# Designing a minibinder against PurS

The target is the bacterial phosphoribosylformylglycinamidine synthase subunit PurS: MRYNIRIAVERKKGVADPEGKTIFEALGRLGYEKVKSVRVAKLFDVVINAKNENEAKSVAEEISERVLSNPVIETFTILSISETGDGGNE

The starting design is an 84-residue minibinder: SKGERKMKAAIRKMVDMIKAGEDVNDILIAMGDEAEELEVEYLLEFLNTVEEEAIRFGNLKLAAMIERQFGSLKETVKRILANQ

Predicted structure:
């Protein structure tokens, strides 16, 4: 079955997010003073062919730790797991 | 200028860590801390200089990880400066 998995990768709490801060400061210079903070994350949409949802999640976690993130500096969050809507999933 | 002196001090700190052979992740964390303190006008020079020093001292893993961790910031800075 095919699974669509959405994964966010961002800096850990306590680790600097200079891109977020740079954007925040630029927004202030442009007059968007109601914006009080910006944080940046990478969003990955991954398609995984697996026997079931648990296997799909296990693969997603492995690639998130080994490839999509630096686990010392970053954390990943699986935002959603959904089976694709094509007829092959049944 | 004050911003330029701050950038040069940040570069000096990062180069000292590279010369000392500190752990790649410790260097990357400190680099993020220093980058947060710099005005946007100095960020590209800071990031590129630290990467070049990593290469010069033979730490190619660090150089690759700088690009992975800060490549997005470099592009954001270019975009912000182009719109000024």
């Amino acid at each position: 079955m095919r699974y669509n998995i959405r994964i966010a990768v961002e800096r850990k709490k306590g680790v600097a997010d200079p891109e977020g801060k740079t954007i925040f400061e630029a927004l202030g210079r442009l007059g968007y003073e109601k914006v009080k903070s910006v944080r940046v994350a990478k969003l990955f949409d991954v398609v995984i062919n697996a026997k079931n949802e648990n296997e799909a999640k296990s693969v997603a976690e492995e690639i998130s730790e080994r490839v999509l993130s630096n686990p010392v500096i970053e954390t990943f969050t699986i935002l959603s797991i959904s089976e694709t809507g094509d007829g092959g999933n049944e | 200028s004050k911003g330029e002196r701050k950038m040069k001090a940040a570069i000096r700190k990062m180069v000292d860590m590279i010369k000392a052979g500190e752990d790649v992740n410790d260097i990357l964390i400190a680099m993020g801390d220093e980058a947060e303190e710099l005005e946007v006008e100095y960020l590209l020079e800071f990031l590129n200089t630290v990467e070049e020093e990593a290469i010069r001292f033979g730490n190619l893993k660090l150089a690759a990880m700088i690009e992975r961790q800060f490549g997005s910031l470099k592009e954001t800075v270019k975009r912000i400066l182009a719109n000024q």

The site spans a target helix carrying Pro18, Glu19, Lys21, Thr22 and Arg29, loop residues including Ala16, Asn70 and Ile73, and strand residues such as Arg11. The binder meets it with helices 2, 3 and 4.

Every structure and binding outcome here is computed, and none is measured. Each step makes substitutions in the incumbent, the best binder so far, and is judged against it.

## Helix 2 beside the target's Ile73

Problem 1. Could changing leucine 28 to methionine boost predicted affinity for the target?

Solution. No, predicted binding falls sharply. The binder's Leu28 rests against the target's Ile73, which methionine only grazes. A new backbone hydrogen bond from binder Leu73 to target Glu19 does not compensate. A compact, branched side chain seems to fit better than a flexible one.

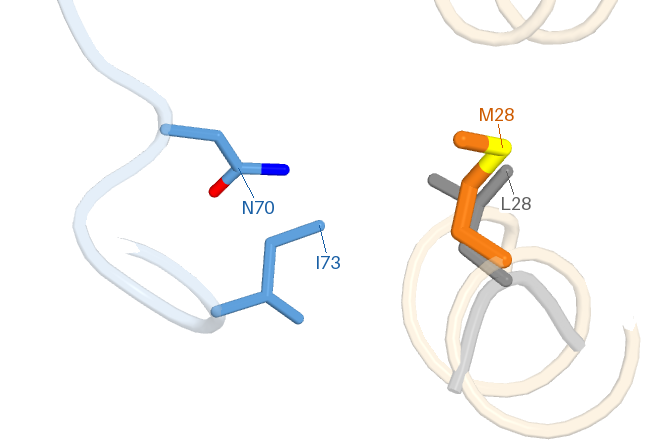
Leucine 28 to methionine near target Asn70 and Ile73, with the old side chain gray, the new one orange and target residues blue. These views use one predicted model apiece and draw its polar contacts as dashes; the description keeps to bonds found in a majority of the models.

Problem 2. What is your best estimate: does leucine 28 to tryptophan strengthen, weaken or preserve binding?

Solution. It weakens binding greatly, by this computed estimate. The complex cannot be modelled reliably, so the new contacts are unknown. The double ring may be too bulky for leucine's place against target Ile73.

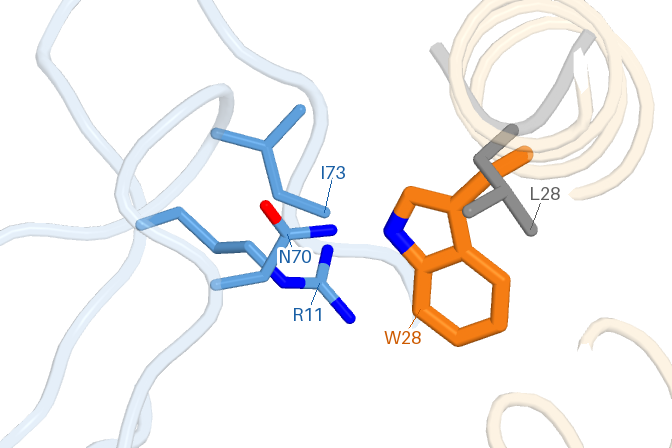
Leucine 28 to tryptophan near target Arg11, Asn70 and Ile73.

Problem 3. If the binder carried leucine 28 to tryptophan, glutamate 37 to threonine, glutamate 41 to aspartate and arginine 68 to tyrosine, would predicted binding get stronger?

Solution. No, it is predicted to weaken greatly, with no dependable binding arrangement. In the incumbent, Arg68 hydrogen-bonds to the backbone of target Val67, while the glutamates only brush target Lys21 and Arg29. Trp28 does comparable harm alone, so we learn little about its companions.

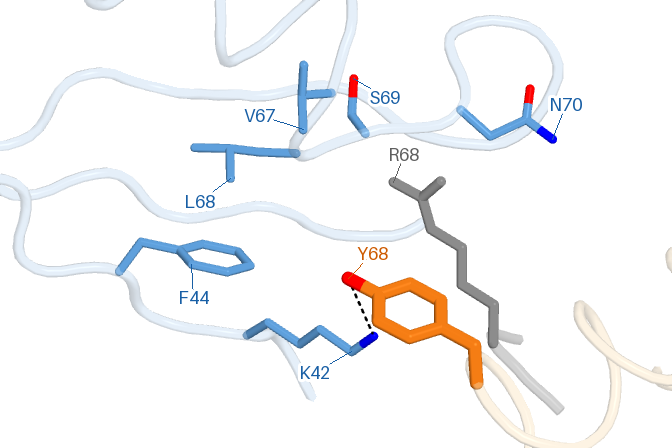
Arginine 68 to tyrosine near target Lys42, Val67, Ser69 and Asn70.

Problem 4. Could leucine 28 to tyrosine boost predicted affinity?

Solution. No, it is predicted to reduce binding. Tyrosine keeps the packing on target Ile73 and adds a hydrogen bond to target Arg11, but binder Leu43 loses its contact with target Thr22. The ring may shift the binder enough to cost packing elsewhere.

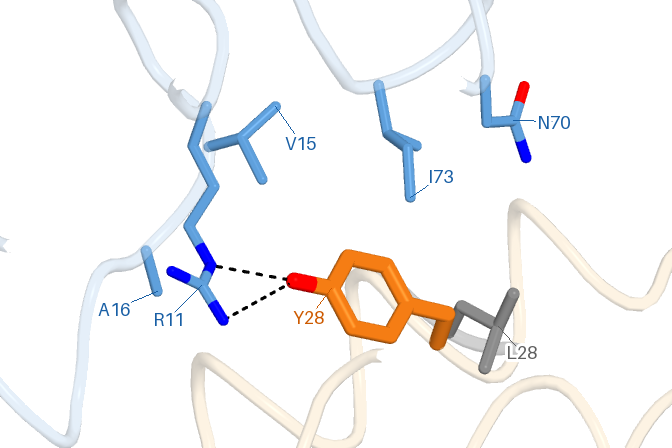
Leucine 28 to tyrosine near target Arg11, Ala16, Asn70 and Ile73.

## Around the target's Pro18, Glu19 and Lys21

Problem 5. Would you expect leucine 73 to phenylalanine to strengthen, weaken or preserve binding?

Solution. It preserves binding, by this computed estimate. The binder's Leu73, on helix 4, lies against target Pro18 and Glu19. Phenylalanine keeps both and reaches target Thr22, so there seems to be room for a ring, though without clear benefit. Leucine stays.

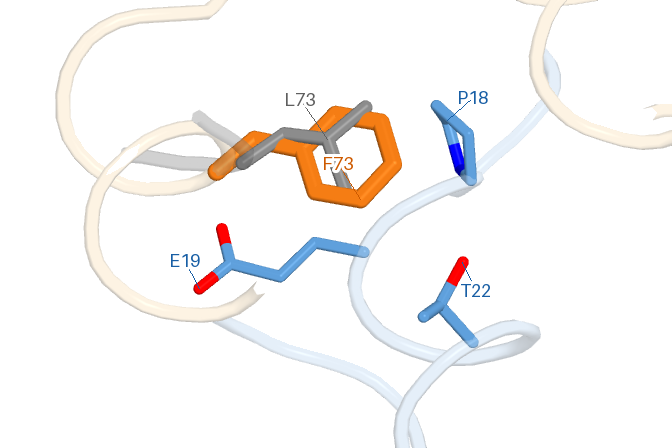
Leucine 73 to phenylalanine near target Pro18, Glu19 and Thr22.

Problem 6. With asparagine 25 to tyrosine, isoleucine 29 to leucine, glycine 32 to proline and threonine 76 to aspartate, would modelled binding get stronger?

Solution. No, predicted binding is far weaker, and the binder's placement becomes uncertain. In the incumbent, Asn25 hydrogen-bonds to target Asn70, Ile29 leans on target Ile73, and Thr76 hydrogen-bonds to target Glu19. Proline could disrupt helix 2, and aspartate could repel Glu19, but neither effect is isolated.

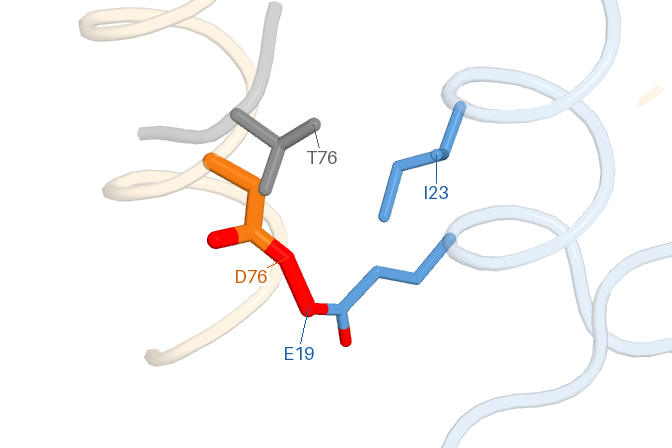
Threonine 76 to aspartate near target Glu19 and Ile23.

Problem 7. Could glutamate 36 to aspartate boost predicted affinity?

Solution. No, binding is expected to stay level. The binder's Glu36, on helix 2, covers target Ala16, Asp17, Pro18 and Lys21 and hydrogen-bonds to Asp17's backbone. The shorter aspartate loses Asp17 and Pro18 but keeps its own backbone bond to Lys21, and binder Leu38 gains one too. The lost contacts appear dispensable or offset. Glutamate stays.

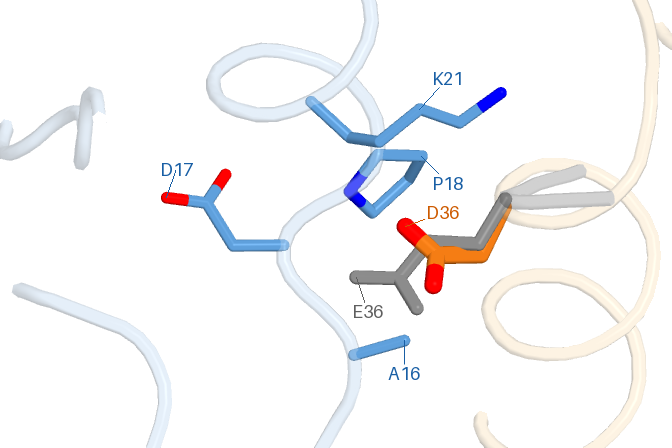
Glutamate 36 to aspartate near target Ala16, Asp17, Pro18 and Lys21.

Problem 8. Do aspartate 33 to glycine, glutamate 36 to arginine, glutamate 39 to alanine and methionine 65 to phenylalanine together strengthen, weaken or preserve predicted binding?

Solution. They weaken it greatly, by this computed estimate, and no trustworthy complex emerges. Alanine cannot form the salt bridge from binder Glu39 to target Arg29, arginine brings positive charge near target Lys21, and glycine may loosen helix 2. Any of these, or the new ring, could contribute.

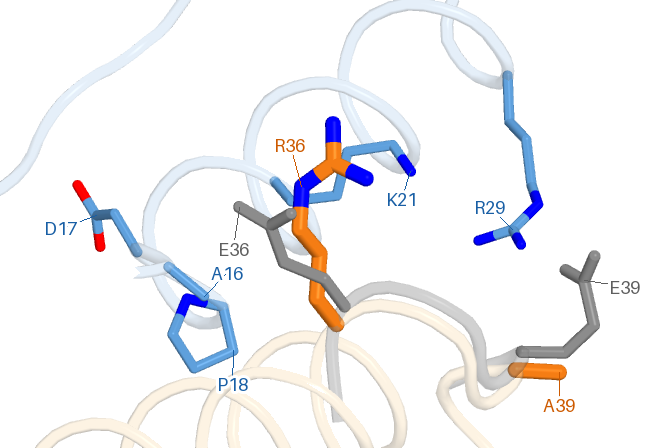
Glutamate 36 to arginine and glutamate 39 to alanine near target Asp17, Pro18, Lys21 and Arg29.

Problem 9. If the binder carried glutamate 37 to leucine, serine 72 to asparagine, valine 77 to threonine and glutamine 84 to histidine, would modelled binding get stronger?

Solution. No, it is predicted to weaken greatly. Binder Ser72 hydrogen-bonds to target Glu19, whereas asparagine only skims Glu19 and Lys42. Positions 37 and 84 lose faint contacts, and position 77 still grazes target Thr22. The missing hydrogen bond is a plausible cause, though it is not tested alone.

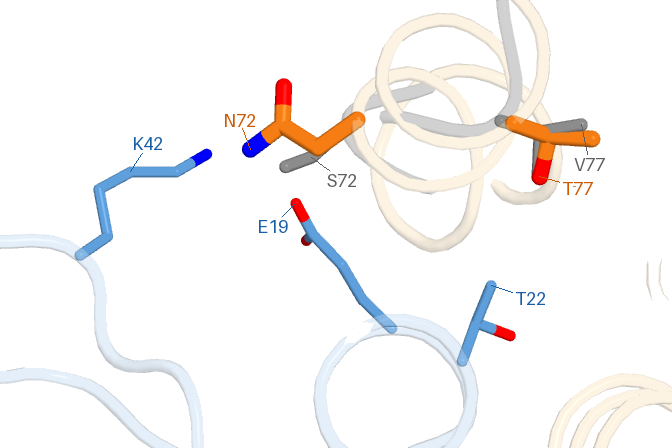
Serine 72 to asparagine and valine 77 to threonine near target Glu19, Thr22 and Lys42.

Problem 10. Could alanine 35 to phenylalanine boost predicted affinity?

Solution. No, it is predicted to reduce binding severely. The binder's Ala35 sits against target Pro18, and with phenylalanine the complex has no reliable model. A spot that suits a methyl group probably lacks room for a ring.

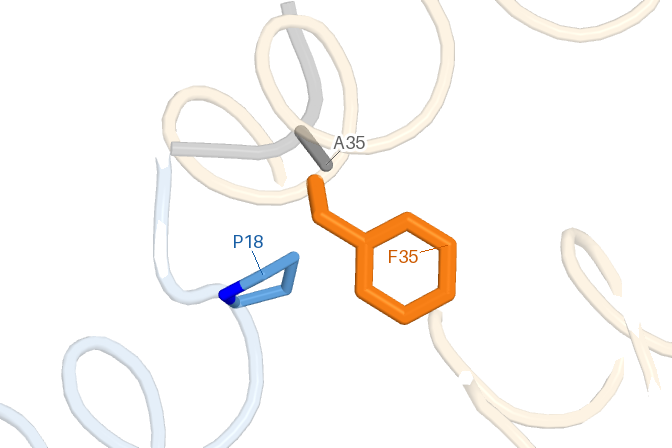
Alanine 35 to phenylalanine near target Pro18.

Problem 11. What is your estimate for glutamate 36 to tryptophan: stronger, weaker or preserved binding?

Solution. Preserved, by this computed estimate. Tryptophan lies on target Ala16, Asp17 and Lys21 and keeps the backbone bond to Lys21, while giving up Pro18 and the hydrogen bond to Asp17. Unlike its neighbour, position 36 seems open enough for bulk. The incumbent stands.

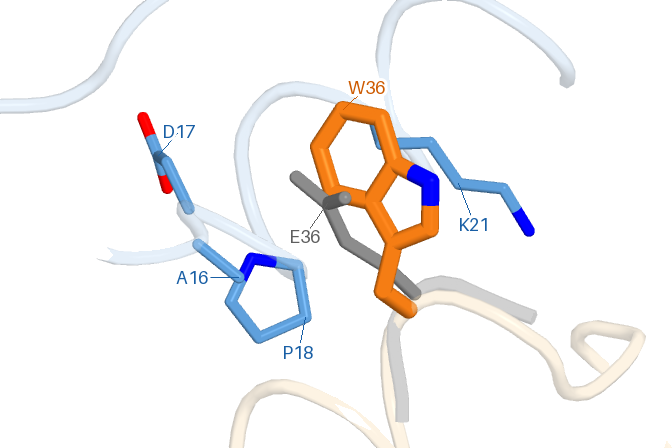
Glutamate 36 to tryptophan near target Ala16, Asp17, Pro18 and Lys21.

## Helices 3 and 4

Problem 12. If the binder carried glutamate 41 to serine, would modelled binding get stronger?

Solution. No, predicted binding stays about the same. Binder Glu41, on helix 3, only brushes target Arg29, and serine makes no lasting contact. So marginal an interaction probably contributes little. Glutamate stays.

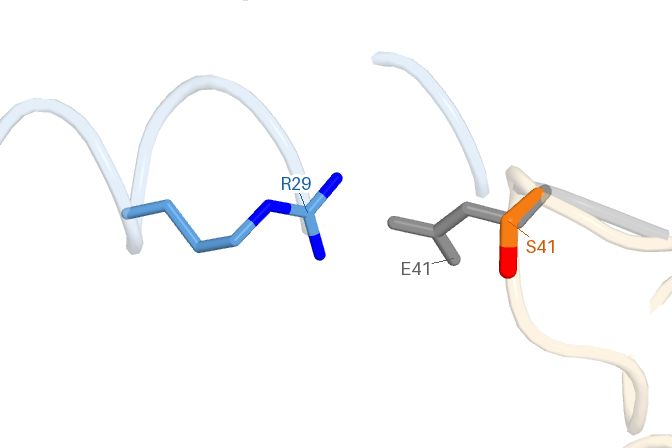
Glutamate 41 to serine near target Arg29.

Problem 13. Could methionine 65 to glutamate boost predicted affinity?

Solution. Yes, it is predicted to boost binding, and this design becomes the incumbent. Both side chains only graze target Asn70, but binder Gln69, a turn along helix 4, gains a hydrogen bond to target Arg11. The benefit may be indirect, with glutamate helping this polar stretch settle against the target.

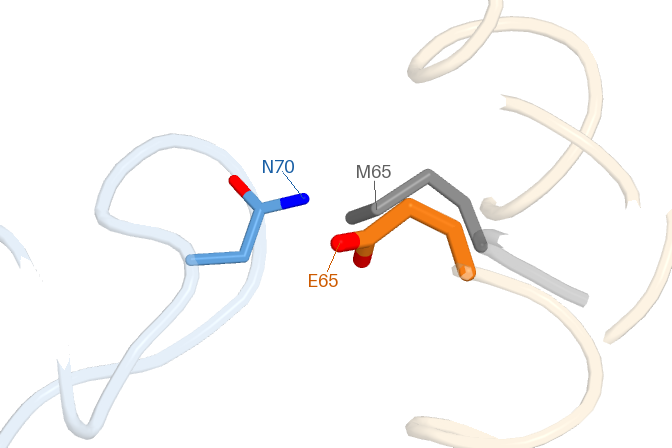
Methionine 65 to glutamate near target Asn70.

Problem 14. Would you expect threonine 76 to lysine to strengthen, weaken or preserve binding?

Solution. It weakens binding, by this computed estimate. Binder Thr76 hydrogen-bonds to target Glu19 and packs against Glu19 and Ile23. Lysine keeps only Ile23, forming no salt bridge despite its charge, while binder Leu73 picks up target Thr22. A short hydroxyl side chain seems better placed to meet Glu19.

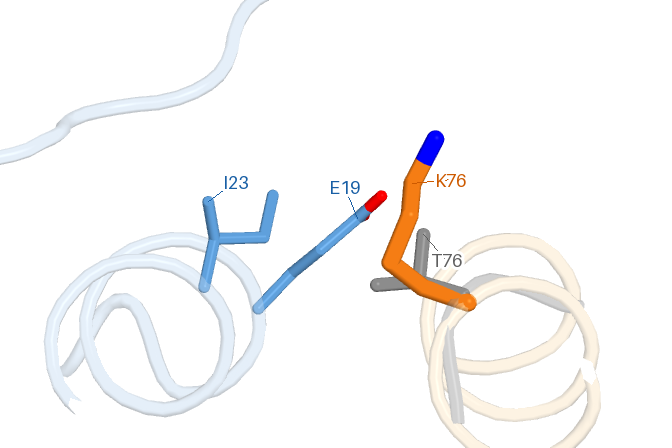
Threonine 76 to lysine near target Glu19 and Ile23.

## Helix 2 and the surrounding helices

Problem 15. If the binder carried glutamate 36 to methionine, would modelled binding get stronger?

Solution. Yes, it is predicted to get stronger, and Met36 joins Glu65 in the incumbent. By this step, Glu36 packs on target Ala16, Pro18 and Lys21. Methionine keeps that packing and adds a backbone hydrogen bond to Lys21. Aspartate and tryptophan make that bond too but miss Pro18, so the advantage may lie in a slender, nonpolar chain that still covers the proline.

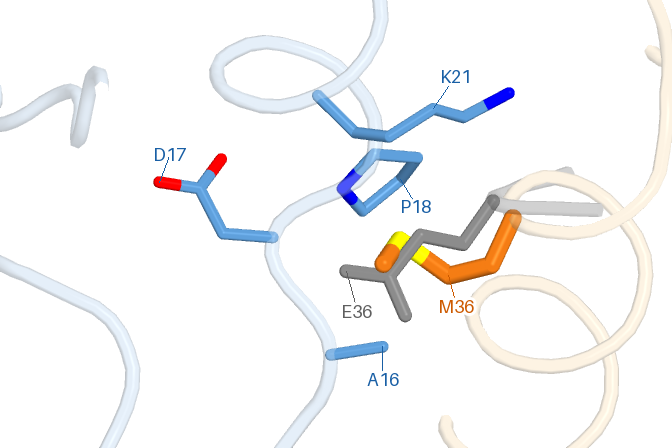
Glutamate 36 to methionine near target Ala16, Asp17, Pro18 and Lys21.

Problem 16. Could methionine 14 to valine, aspartate 33 to asparagine, leucine 60 to glutamate and leucine 73 to phenylalanine together boost predicted affinity?

Solution. Yes, they are expected to boost binding, and all are carried forward. Binder Phe73 extends its packing to target Thr22 but lacks leucine's backbone bond to Glu19, and binder Arg68 loses its contact with target Ser69 and salt bridge to Glu74. Positions 14 and 60 make no stable target contact, and position 33 still grazes target Ala16. Phe73 alone is neutral in step 5, and the contacts do not explain the gain.

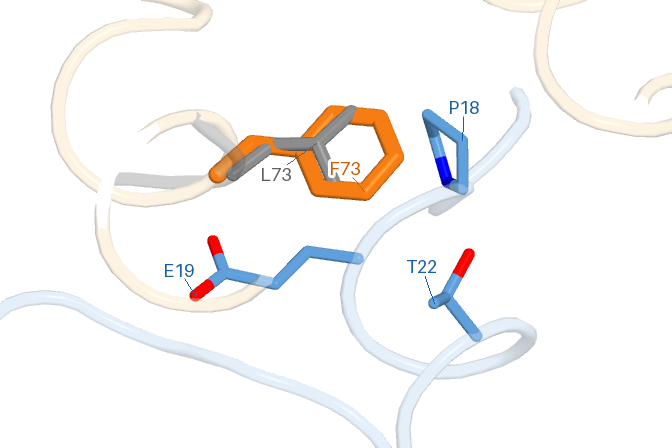
Leucine 73 to phenylalanine near target Pro18, Glu19 and Thr22.

Problem 17. Do asparagine 25 to isoleucine, glycine 32 to isoleucine, valine 40 to glutamate and threonine 76 to valine together strengthen, weaken or preserve predicted binding?

Solution. They weaken it greatly, by this computed estimate. Binder Ile32 gains packing on target Arg11, Ala16 and Pro18, Glu40 trades target Thr22 for a salt bridge to Arg29, and binder Glu39 no longer sits by the like-charged target Glu25. But positions 25 and 76 lose their hydrogen bonds to target Asn70 and Glu19, and binder Leu28 and Leu43 leave target Ile73 and Thr22. The losses apparently outweigh the gains, though no single substitution can be blamed.

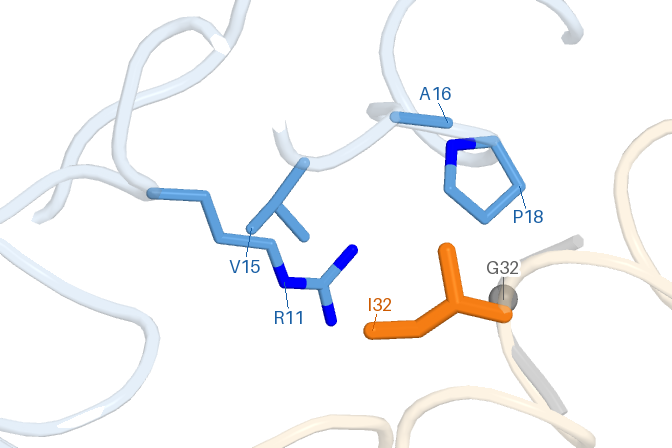
Glycine 32 to isoleucine near target Arg11, Val15, Ala16 and Pro18.

## The resulting complex

The best design overall comes from step 16: SKGERKMKAAIRKVVDMIKAGEDVNDILIAMGNEAMELEVEYLLEFLNTVEEEAIRFGNEKLAAEIERQFGSFKETVKRILANQ

It carries Val14, Asn33, Met36, Glu60, Glu65 and Phe73, and is predicted to bind far better than the start, with a confidently modelled interface. Binder Glu65 now hydrogen-bonds to target Asn70, and Gln69 to target Arg11 and Glu74. Binder Glu39 lies near target Glu25, a possible repulsion, and lacks its original salt bridge.

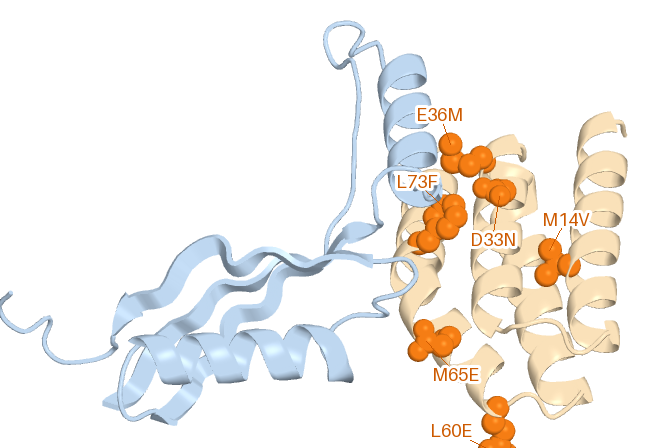
The whole final complex, with the target pale blue, the binder pale orange and side chains that differ from the start as orange spheres.

## What PurS wants from a binder

The predictions favor closely fitted nonpolar side chains: leucine at binder position 28 against target Ile73, small alanine at 35 against target Pro18, and methionine at 36 across target Ala16, Pro18 and Lys21. Position 73 accepts leucine or phenylalanine. Binder Ile29, Val40, Leu43 and Ile80 complete the packing, though none is tested alone.

Around that packing, they favor polar partners: threonine at 76 for target Glu19, and glutamate at 65 near target Asn70, with Gln69 reaching target Arg11. The hydrogen bonds from binder Ser72 and Asn25 also look worth keeping, on the weaker evidence of combined substitutions.

They disfavor methionine, tyrosine or tryptophan at 28, phenylalanine at 35 and lysine at 76. Above all, they caution against gaining a new contact at the cost of established packing or the hydrogen bonds to target Glu19.